# Design review: a minibinder for a DUF3145 domain-containing protein

The target is a DUF3145 domain-containing protein, possibly one domain of it, with this sequence: MSVPSRNERKGREAAGEGEPRPTLEVPVTTRGVLYVHSAPRALCPHVEWAVAGVLGVRVSLDWIRQPAAPGTWRAEFSWHGDPGTASRLASALRGWHLLRFEVTAEPCATAEGERYSSTPELGIFHAVTGIHGDILIPEDRLRAALARAAAGEADLAEEVAKLLGKPWDDELEPFRYAGEGAPVRWLHQVV

The starting design is a helical minibinder of 65 residues: DEMEELKEFLLKLADEEFFEEYEELMDKIRAEAIRNGNFEEAQEKFRKAFNKMVEADEEVKKALQ

The predicted pose of the binder on its target:
Amino acid sequence: MSVPSRNERKGREAAGEGEPRPTLEVPVTTRGVLYVHSAPRALCPHVEWAVAGVLGVRVSLDWIRQPAAPGTWRAEFSWHGDPGTASRLASALRGWHLLRFEVTAEPCATAEGERYSSTPELGIFHAVTGIHGDILIPEDRLRAALARAAAGEADLAEEVAKLLGKPWDDELEPFRYAGEGAPVRWLHQVV
Amino acid sequence: DEMEELKEFLLKLADEEFFEEYEELMDKIRAEAIRNGNFEEAQEKFRKAFNKMVEADEEVKKALQ
């Protein structure tokens, strides 16, 4: 039977007698995408090695020039791995200066979706994402932002924007255009 | 000086005409590090030197962007 049919009960009722079987187990896997928005050419082999080290397989990325930063290259790479894979990719890449990257992970049976975004100026942003890609804000972080604003220590709108990743989105959007949403002007030139 | 050698290397790599030699070298270094079991240590050493160079030397930083 398929793995999904074994998961349909999550809890037990497998067949209706009092106890489910042990199962064990198909490992839970997820998938996602690494977007390297900009990397100096000198770092491209090191990015590939870091990714290969996380995934346990050989990796060669399809590097192309990044129009938003002409001295740099970009690549996209779809991956499969266990639910901790996105965290490990982000950790392996975050220590390199001059990299701009994002890692997304789809939700799976045992974990929510995730997004990591990193830029040299801002460092790393991490958020859990829902099944439709919406950023989910942990309750305690939202309460902390409200408390700082009430104390006059921060502007609430700015705190919420940071929790939503807006500063990272603002910096990364031109880089994303080169890969996913080229301005109309660029589309006309390509066509 | 180790950092000066790194600087010359990075500036040379900013010229795309030299990338083939770099890729071959990097493949050999990776293969050797894997055989010796020290790949992570070697990569970390380079990462620290690269980051230090980029922070300290504006010419390098500009050339790599």

The site combines a helical stretch of the target, including R41, A42, P45, H46 and W49, with a loop running from G95 to L98. Binder helix 2 lies against the helical stretch, while helix 3 spans both features. All structures and effects described here are computed, and none has been confirmed by experiment. Each step edits the running best, and edit positions always refer to the binder.

## Step 1: position 19

Should F to Y at position 19 be adopted, the target is predicted to be held more weakly. Tyrosine keeps phenylalanine's contact with target R41 and adds target P45. However, binder M26 leaves that proline, and binder E23 loses its salt bridge to target R41 and sits near the like-charged target E48. These indirect costs may outweigh the new contact. The edit is dropped.

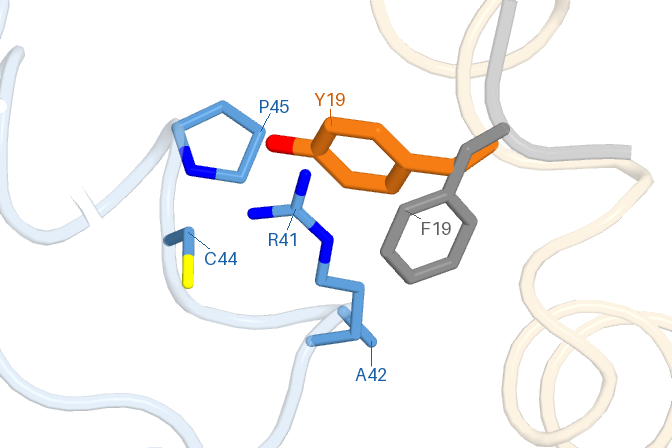
F to Y at position 19 beside target R41 and P45, with the old side chain gray, the new one orange and target residues blue. Here and below, any dashes link polar atoms that lie close in one sampled model; some don't hold up in repeat predictions, and the text doesn't count them.

## Step 2: position 43

For Q to R at position 43, the computed verdict is detrimental. Arginine preserves the hydrogen bond to the backbone of target H46 but no longer rests against target W96, so the shorter, neutral glutamine probably fits better. Binder E23 also loses its bridge to target R41. Glutamine stays.

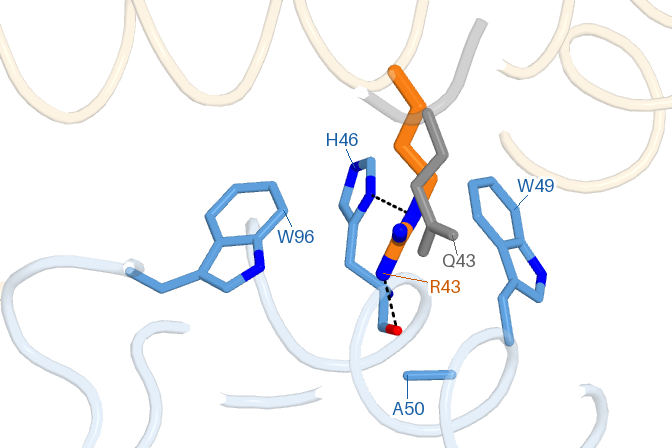
Q to R at position 43, with target H46, W49 and W96.

## Step 3: position 19

With F to E at position 19, the predicted binding outlook is strongly negative. Glutamate might seem a natural partner for target R41, but the variant cannot be placed reliably on the target. A plausible reading is that charge cannot replace the broad ring lying against that arginine. The starting design stands.

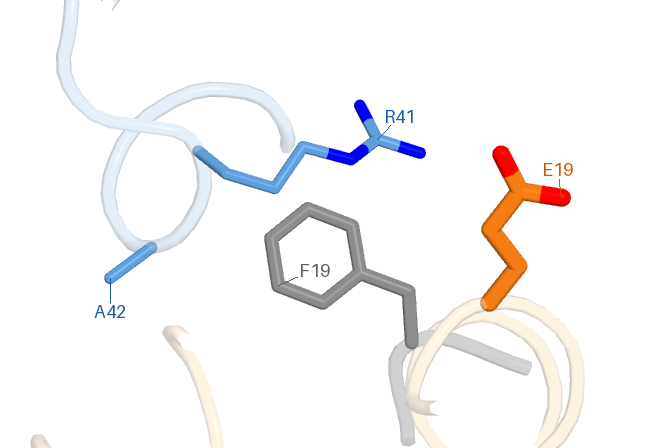
F to E at position 19, laid onto the earlier pose beside target R41 and A42.

## Step 4: positions 19, 46 and 47

Should F to Y at position 19, F to M at position 46 and R to A at position 47 be adopted, the expected hold is far weaker. Binder M46 still meets target H46 and W96. Binder A47 touches target W96 but gives up arginine's packing and backbone hydrogen bond at target G95. The bridge from binder E23 to target R41 disappears again. No single edit can be blamed, and none is kept.

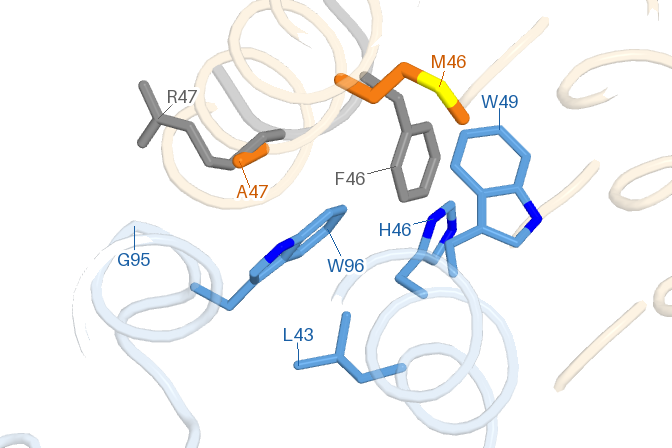
F to M at position 46 and R to A at position 47, with target H46, G95 and W96.

## Step 5: positions 19, 26 and 46

For F to Y at position 19, M to F at position 26 and F to M at position 46, the modelled verdict is severely detrimental. The original residues cover target R41, P45, H46, W49 and W96. The variant has no dependable bound structure, so contacts cannot explain the loss. All three edits are discarded.

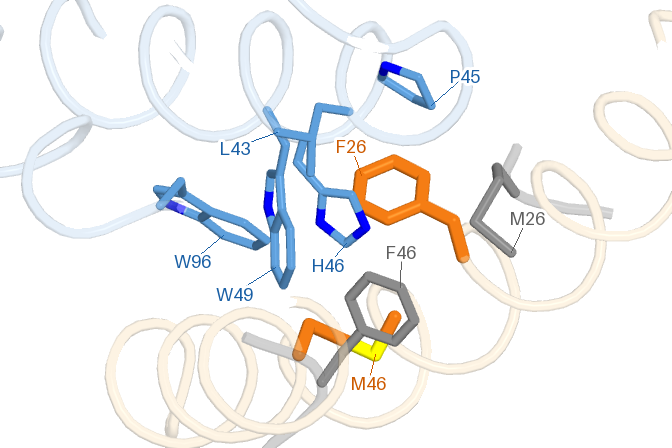
M to F at position 26 and F to M at position 46, with target P45, H46, W49 and W96.

## Step 6: positions 19, 46 and 47

With F to R at position 19, F to N at position 46 and R to I at position 47, the computed outlook is negative. The binder shifts, and its R19 pairs with target E48. Binder N46 makes no lasting contact, while binder I47 keeps target W96 but loses target G95. Further salt bridges form to target R58, yet they apparently do not repay these losses and others at target A42 and R65. The running best is unchanged.

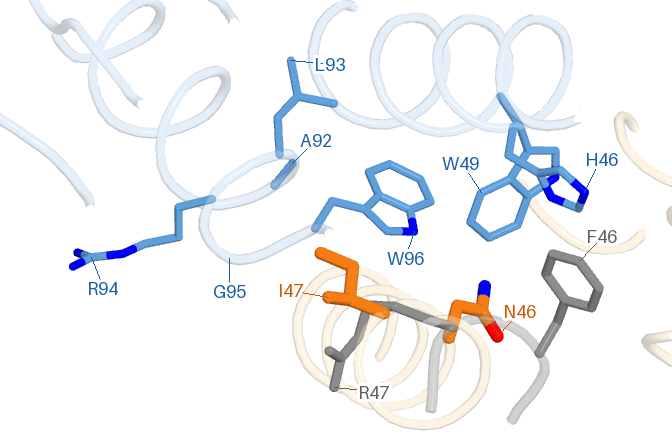
R to I at position 47 and F to N at position 46, near target H46, G95 and W96.

## Step 7: position 26

Should M to V at position 26 be adopted, the target is predicted to be held far more weakly. Methionine reaches from helix 2 to target P45 and W49, whereas the valine variant has no convincing placement. Short, branched valine may fail to span that gap, and it also suits helices less well. Methionine stays.

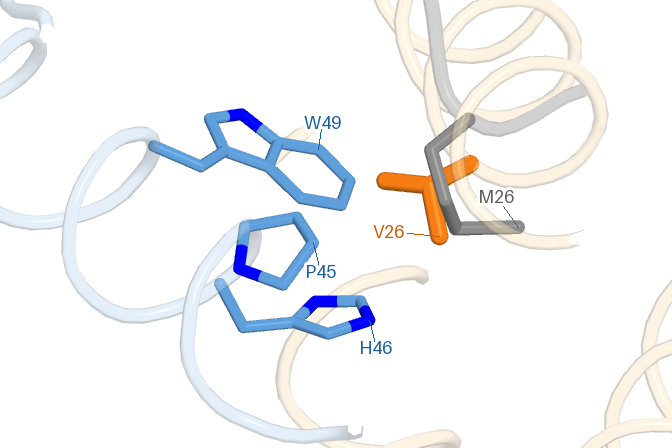
M to V at position 26, with target P45, H46 and W49.

## Step 8: positions 19, 51 and 64

For F to W at position 19, N to V at position 51 and L to V at position 64, the predicted verdict is heavily detrimental. The bound arrangement is uncertain, leaving the cause open. Valine cannot reproduce binder N51's hydrogen bonds to the backbone of target G95 and H97, and at position 64 it may fall short of target P40 and L98. Tryptophan may also crowd target R41. The set is dropped.

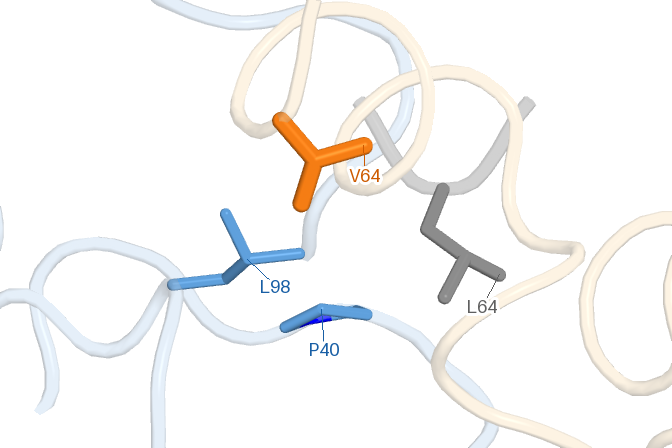
L to V at position 64, laid onto the earlier pose beside target P40 and L98.

## Step 9: positions 13, 23 and 39

With L to M at position 13, E to R at position 23 and F to Q at position 39, the predicted binding outlook is positive. On helix 1, binder M13 keeps leucine's contact with target A42 and adds a backbone hydrogen bond to target R41. Position 23 surrenders its salt bridge to that arginine, but binder E16 takes it over. Binder Q39 only grazes target W49, which loses binder M26 and gains binder A42. The rearrangement around target R41 may explain the gain, though no edit is isolated. All three enter the running best.

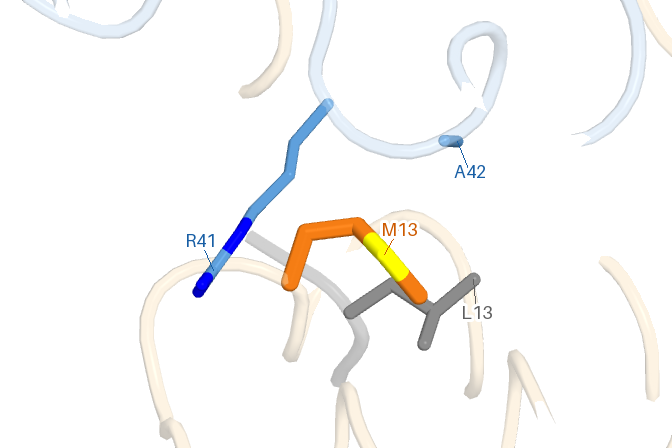
L to M at position 13, with target R41 and A42.

## Step 10: positions 43, 47 and 54

Should Q to E at position 43, R to Q at position 47 and V to T at position 54 be adopted, a much weaker hold is expected. The original helix 3 residues bond to the backbone of target H46 and G95 and lie against target W49, W96 and L98. No trustworthy pose emerges, so disruption of these contacts is only a guess. The edits are not carried forward.

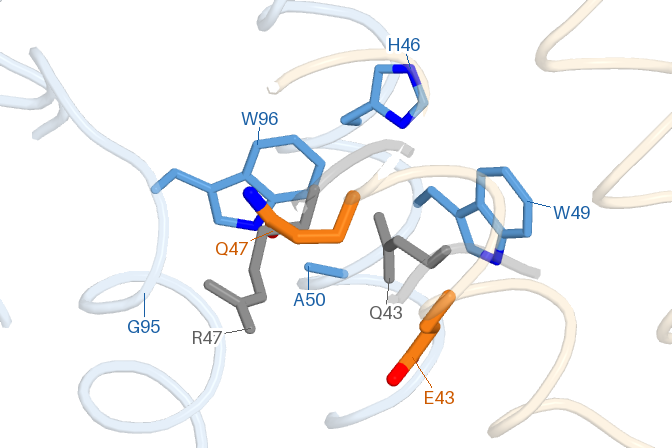
Q to E at position 43 and R to Q at position 47, laid onto the earlier pose near target H46, G95 and W96.

## Step 11: positions 14, 46 and 47

For A to W at position 14, F to N at position 46 and R to L at position 47, the computed verdict is strongly detrimental. Binder W14 gains packing against target P40 and A42. Meanwhile, binder N46 and Q43 lose target W96, and hydrogen bonds to target H46, G95 and H97 vanish. Extra packing elsewhere seems a poor trade for these helix 3 contacts. The step 9 design stands.

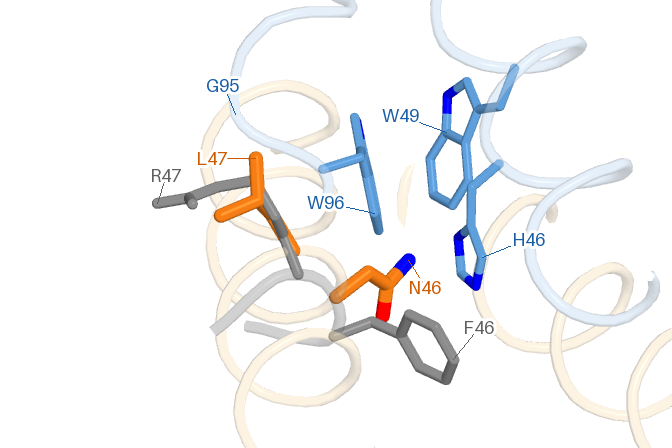
R to L at position 47 and F to N at position 46, with target H46, G95 and W96.

## Step 12: position 19

With F to Y at position 19, the modelled outlook is positive. Both rings lie against target R41, and the other changes do not explain the gain: binder A42 leaves target W49, and binder R30 nears the like-charged target R58. The contrast with step 1 may arise because the binder no longer has an E23 salt bridge to lose. Tyrosine joins the running best.

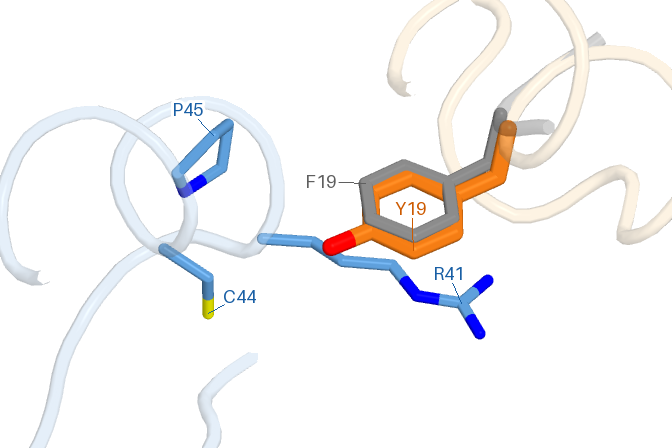
F to Y at position 19, with target R41, C44 and P45.

## Step 13: positions 50, 54 and 55

Should F to L at position 50, V to D at position 54 and E to D at position 55 be adopted, the predicted hold is far weaker. Binder L50 retains target L43 and W96, but binder D54 only brushes target L98, and binder D55 loses the hydrogen bond to target H97. Aspartate is probably too polar at position 54 and too short at 55. Binder Q43 and F46 also come off target W96. None of the edits is kept.

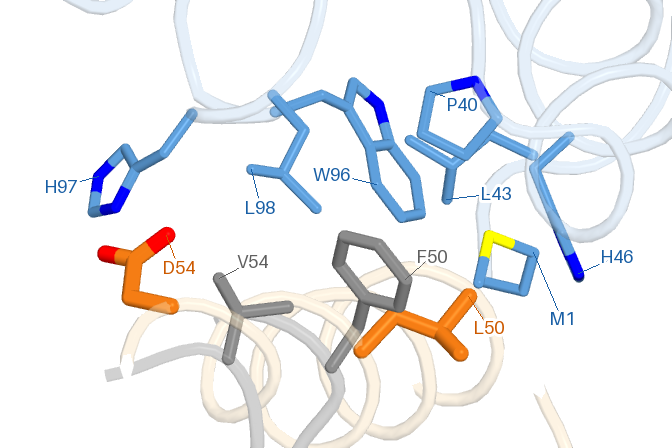
F to L at position 50 and V to D at position 54, with target L43, W96, H97 and L98.

## Step 14: positions 23, 50 and 51

For R to K at position 23, F to V at position 50 and N to Y at position 51, the modelled verdict is severely detrimental. In the running best, binder R23 pairs with target E48, binder F50 covers target P40, L43 and W96, and binder N51 bonds to the target loop's backbone. Any of these could suffer, but the variant's placement is too uncertain to tell. The set is discarded.

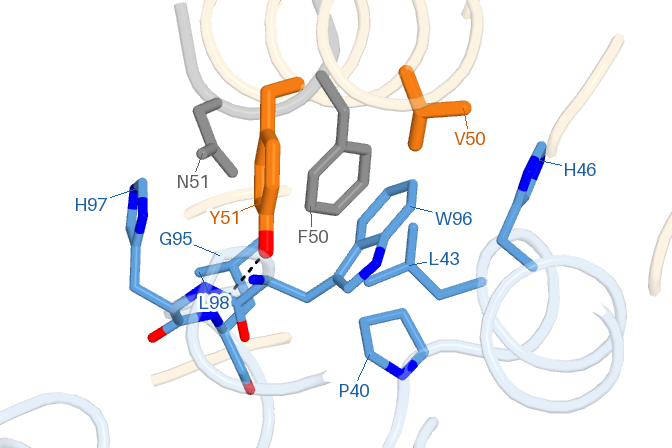
N to Y at position 51 and F to V at position 50, with target L43, G95, W96 and H97.

## Step 15: positions 22, 30 and 64

With Y to V at position 22, R to L at position 30 and L to G at position 64, the expected binding outlook is strongly negative. The old residues contact target A42, P45 and H46 from position 22, W49 from 30, and P40 and L98 from 64. All three replacements are smaller, so lost packing is plausible, though no reliable complex confirms it. The step 12 design stands.

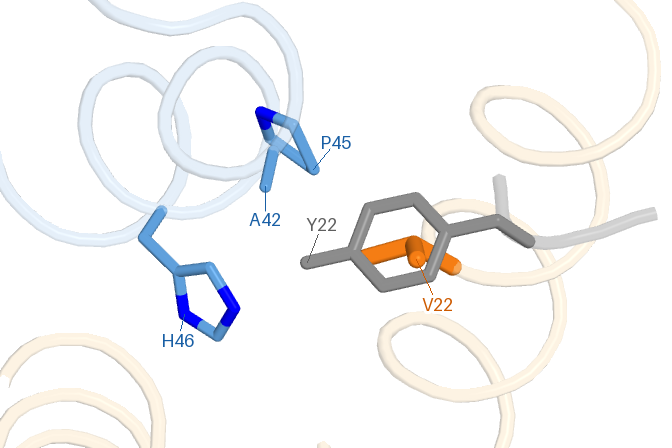
Y to V at position 22, laid onto the earlier pose beside target A42, P45 and H46.

## Step 16: positions 23, 46 and 65

Should R to N at position 23, F to T at position 46 and Q to L at position 65 be adopted, the computed hold is much weaker. Neutral binder N23 loses the salt bridge to target E48. Binder T46 still meets target H46 and W96, and the terminal binder L65 keeps target L98 but lacks the backbone hydrogen bond to target G71. Binder M13 also lets go of target R41 and A42. The missing charge and ring may both contribute. The edits are dropped.

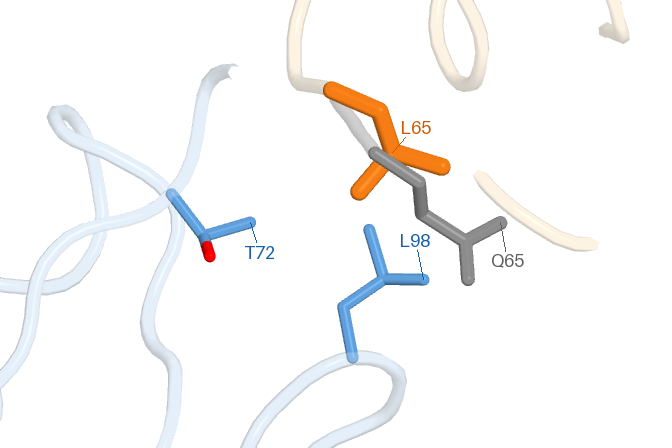
Q to L at position 65, with target T72 and L98.

## Step 17: positions 26, 38 and 39

For M to F at position 26, N to T at position 38 and Q to A at position 39, the predicted verdict is beneficial. Where methionine reaches only target P45, binder F26 also covers target H46 and W49. Binder A39 settles against that tryptophan, unlike the glutamine it replaces, while position 38 has no stable contact either way. Binder Y19 gains a hydrogen bond to target R41, although binder Y22 releases target A42. Fuller packing around target W49 is a likely cause, but F26 also appears in the unfavorable step 5 variant and cannot take sole credit. All three edits are kept.

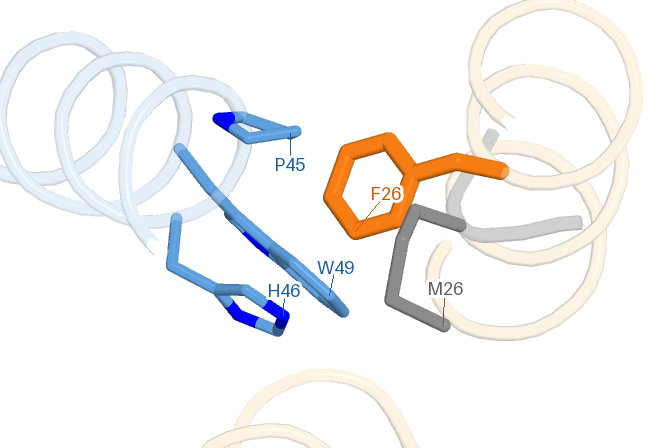
M to F at position 26, with target P45, H46 and W49.

## What this target wants from a binder

The overall best combines steps 9, 12 and 17, has a confidently modelled interface and is predicted to bind far better than the start: DEMEELKEFLLKMADEEFYEEYRELFDKIRAEAIRNGTAEEAQEKFRKAFNKMVEADEEVKKALQ

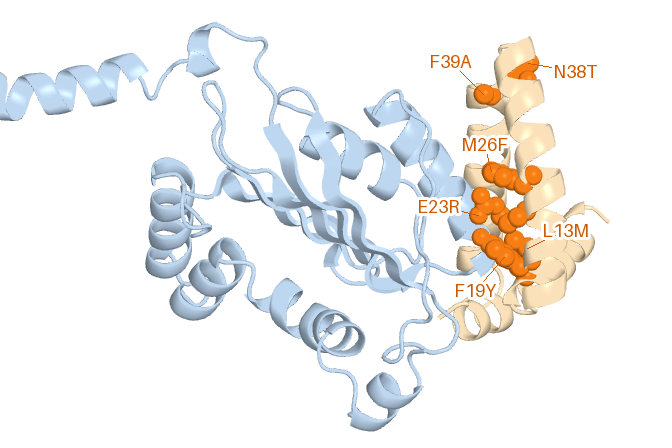
The final complex, with the target pale blue, the binder pale orange and side chains that differ from the start as orange spheres.

Along the target's helical stretch, the predictions favor binder M13, acidic E16 and aromatic Y19 around target R41, with binder R23 opposite target E48. They also favor a large ring at position 26 together with small A39 against target W49. Binder Y19 and F26 appear to depend on their neighbors, so they are best carried over with them.

Toward the target's loop, the predictions favor retaining binder F46 against target H46 and W96, binder F50 against target L43, and nonpolar binder V54 and L64 against target L98. Binder Q43, R47, N51 and E55 supply hydrogen bonds, mostly to the target's backbone.

Single edits argue against glutamate at position 19, valine at 26 and arginine at 43. Combined edits suggest, less directly, avoiding smaller side chains at 46, 50 and 64, polar ones at 54, and any replacement that sacrifices the hydrogen bonds from 47 and 51 to the target's loop.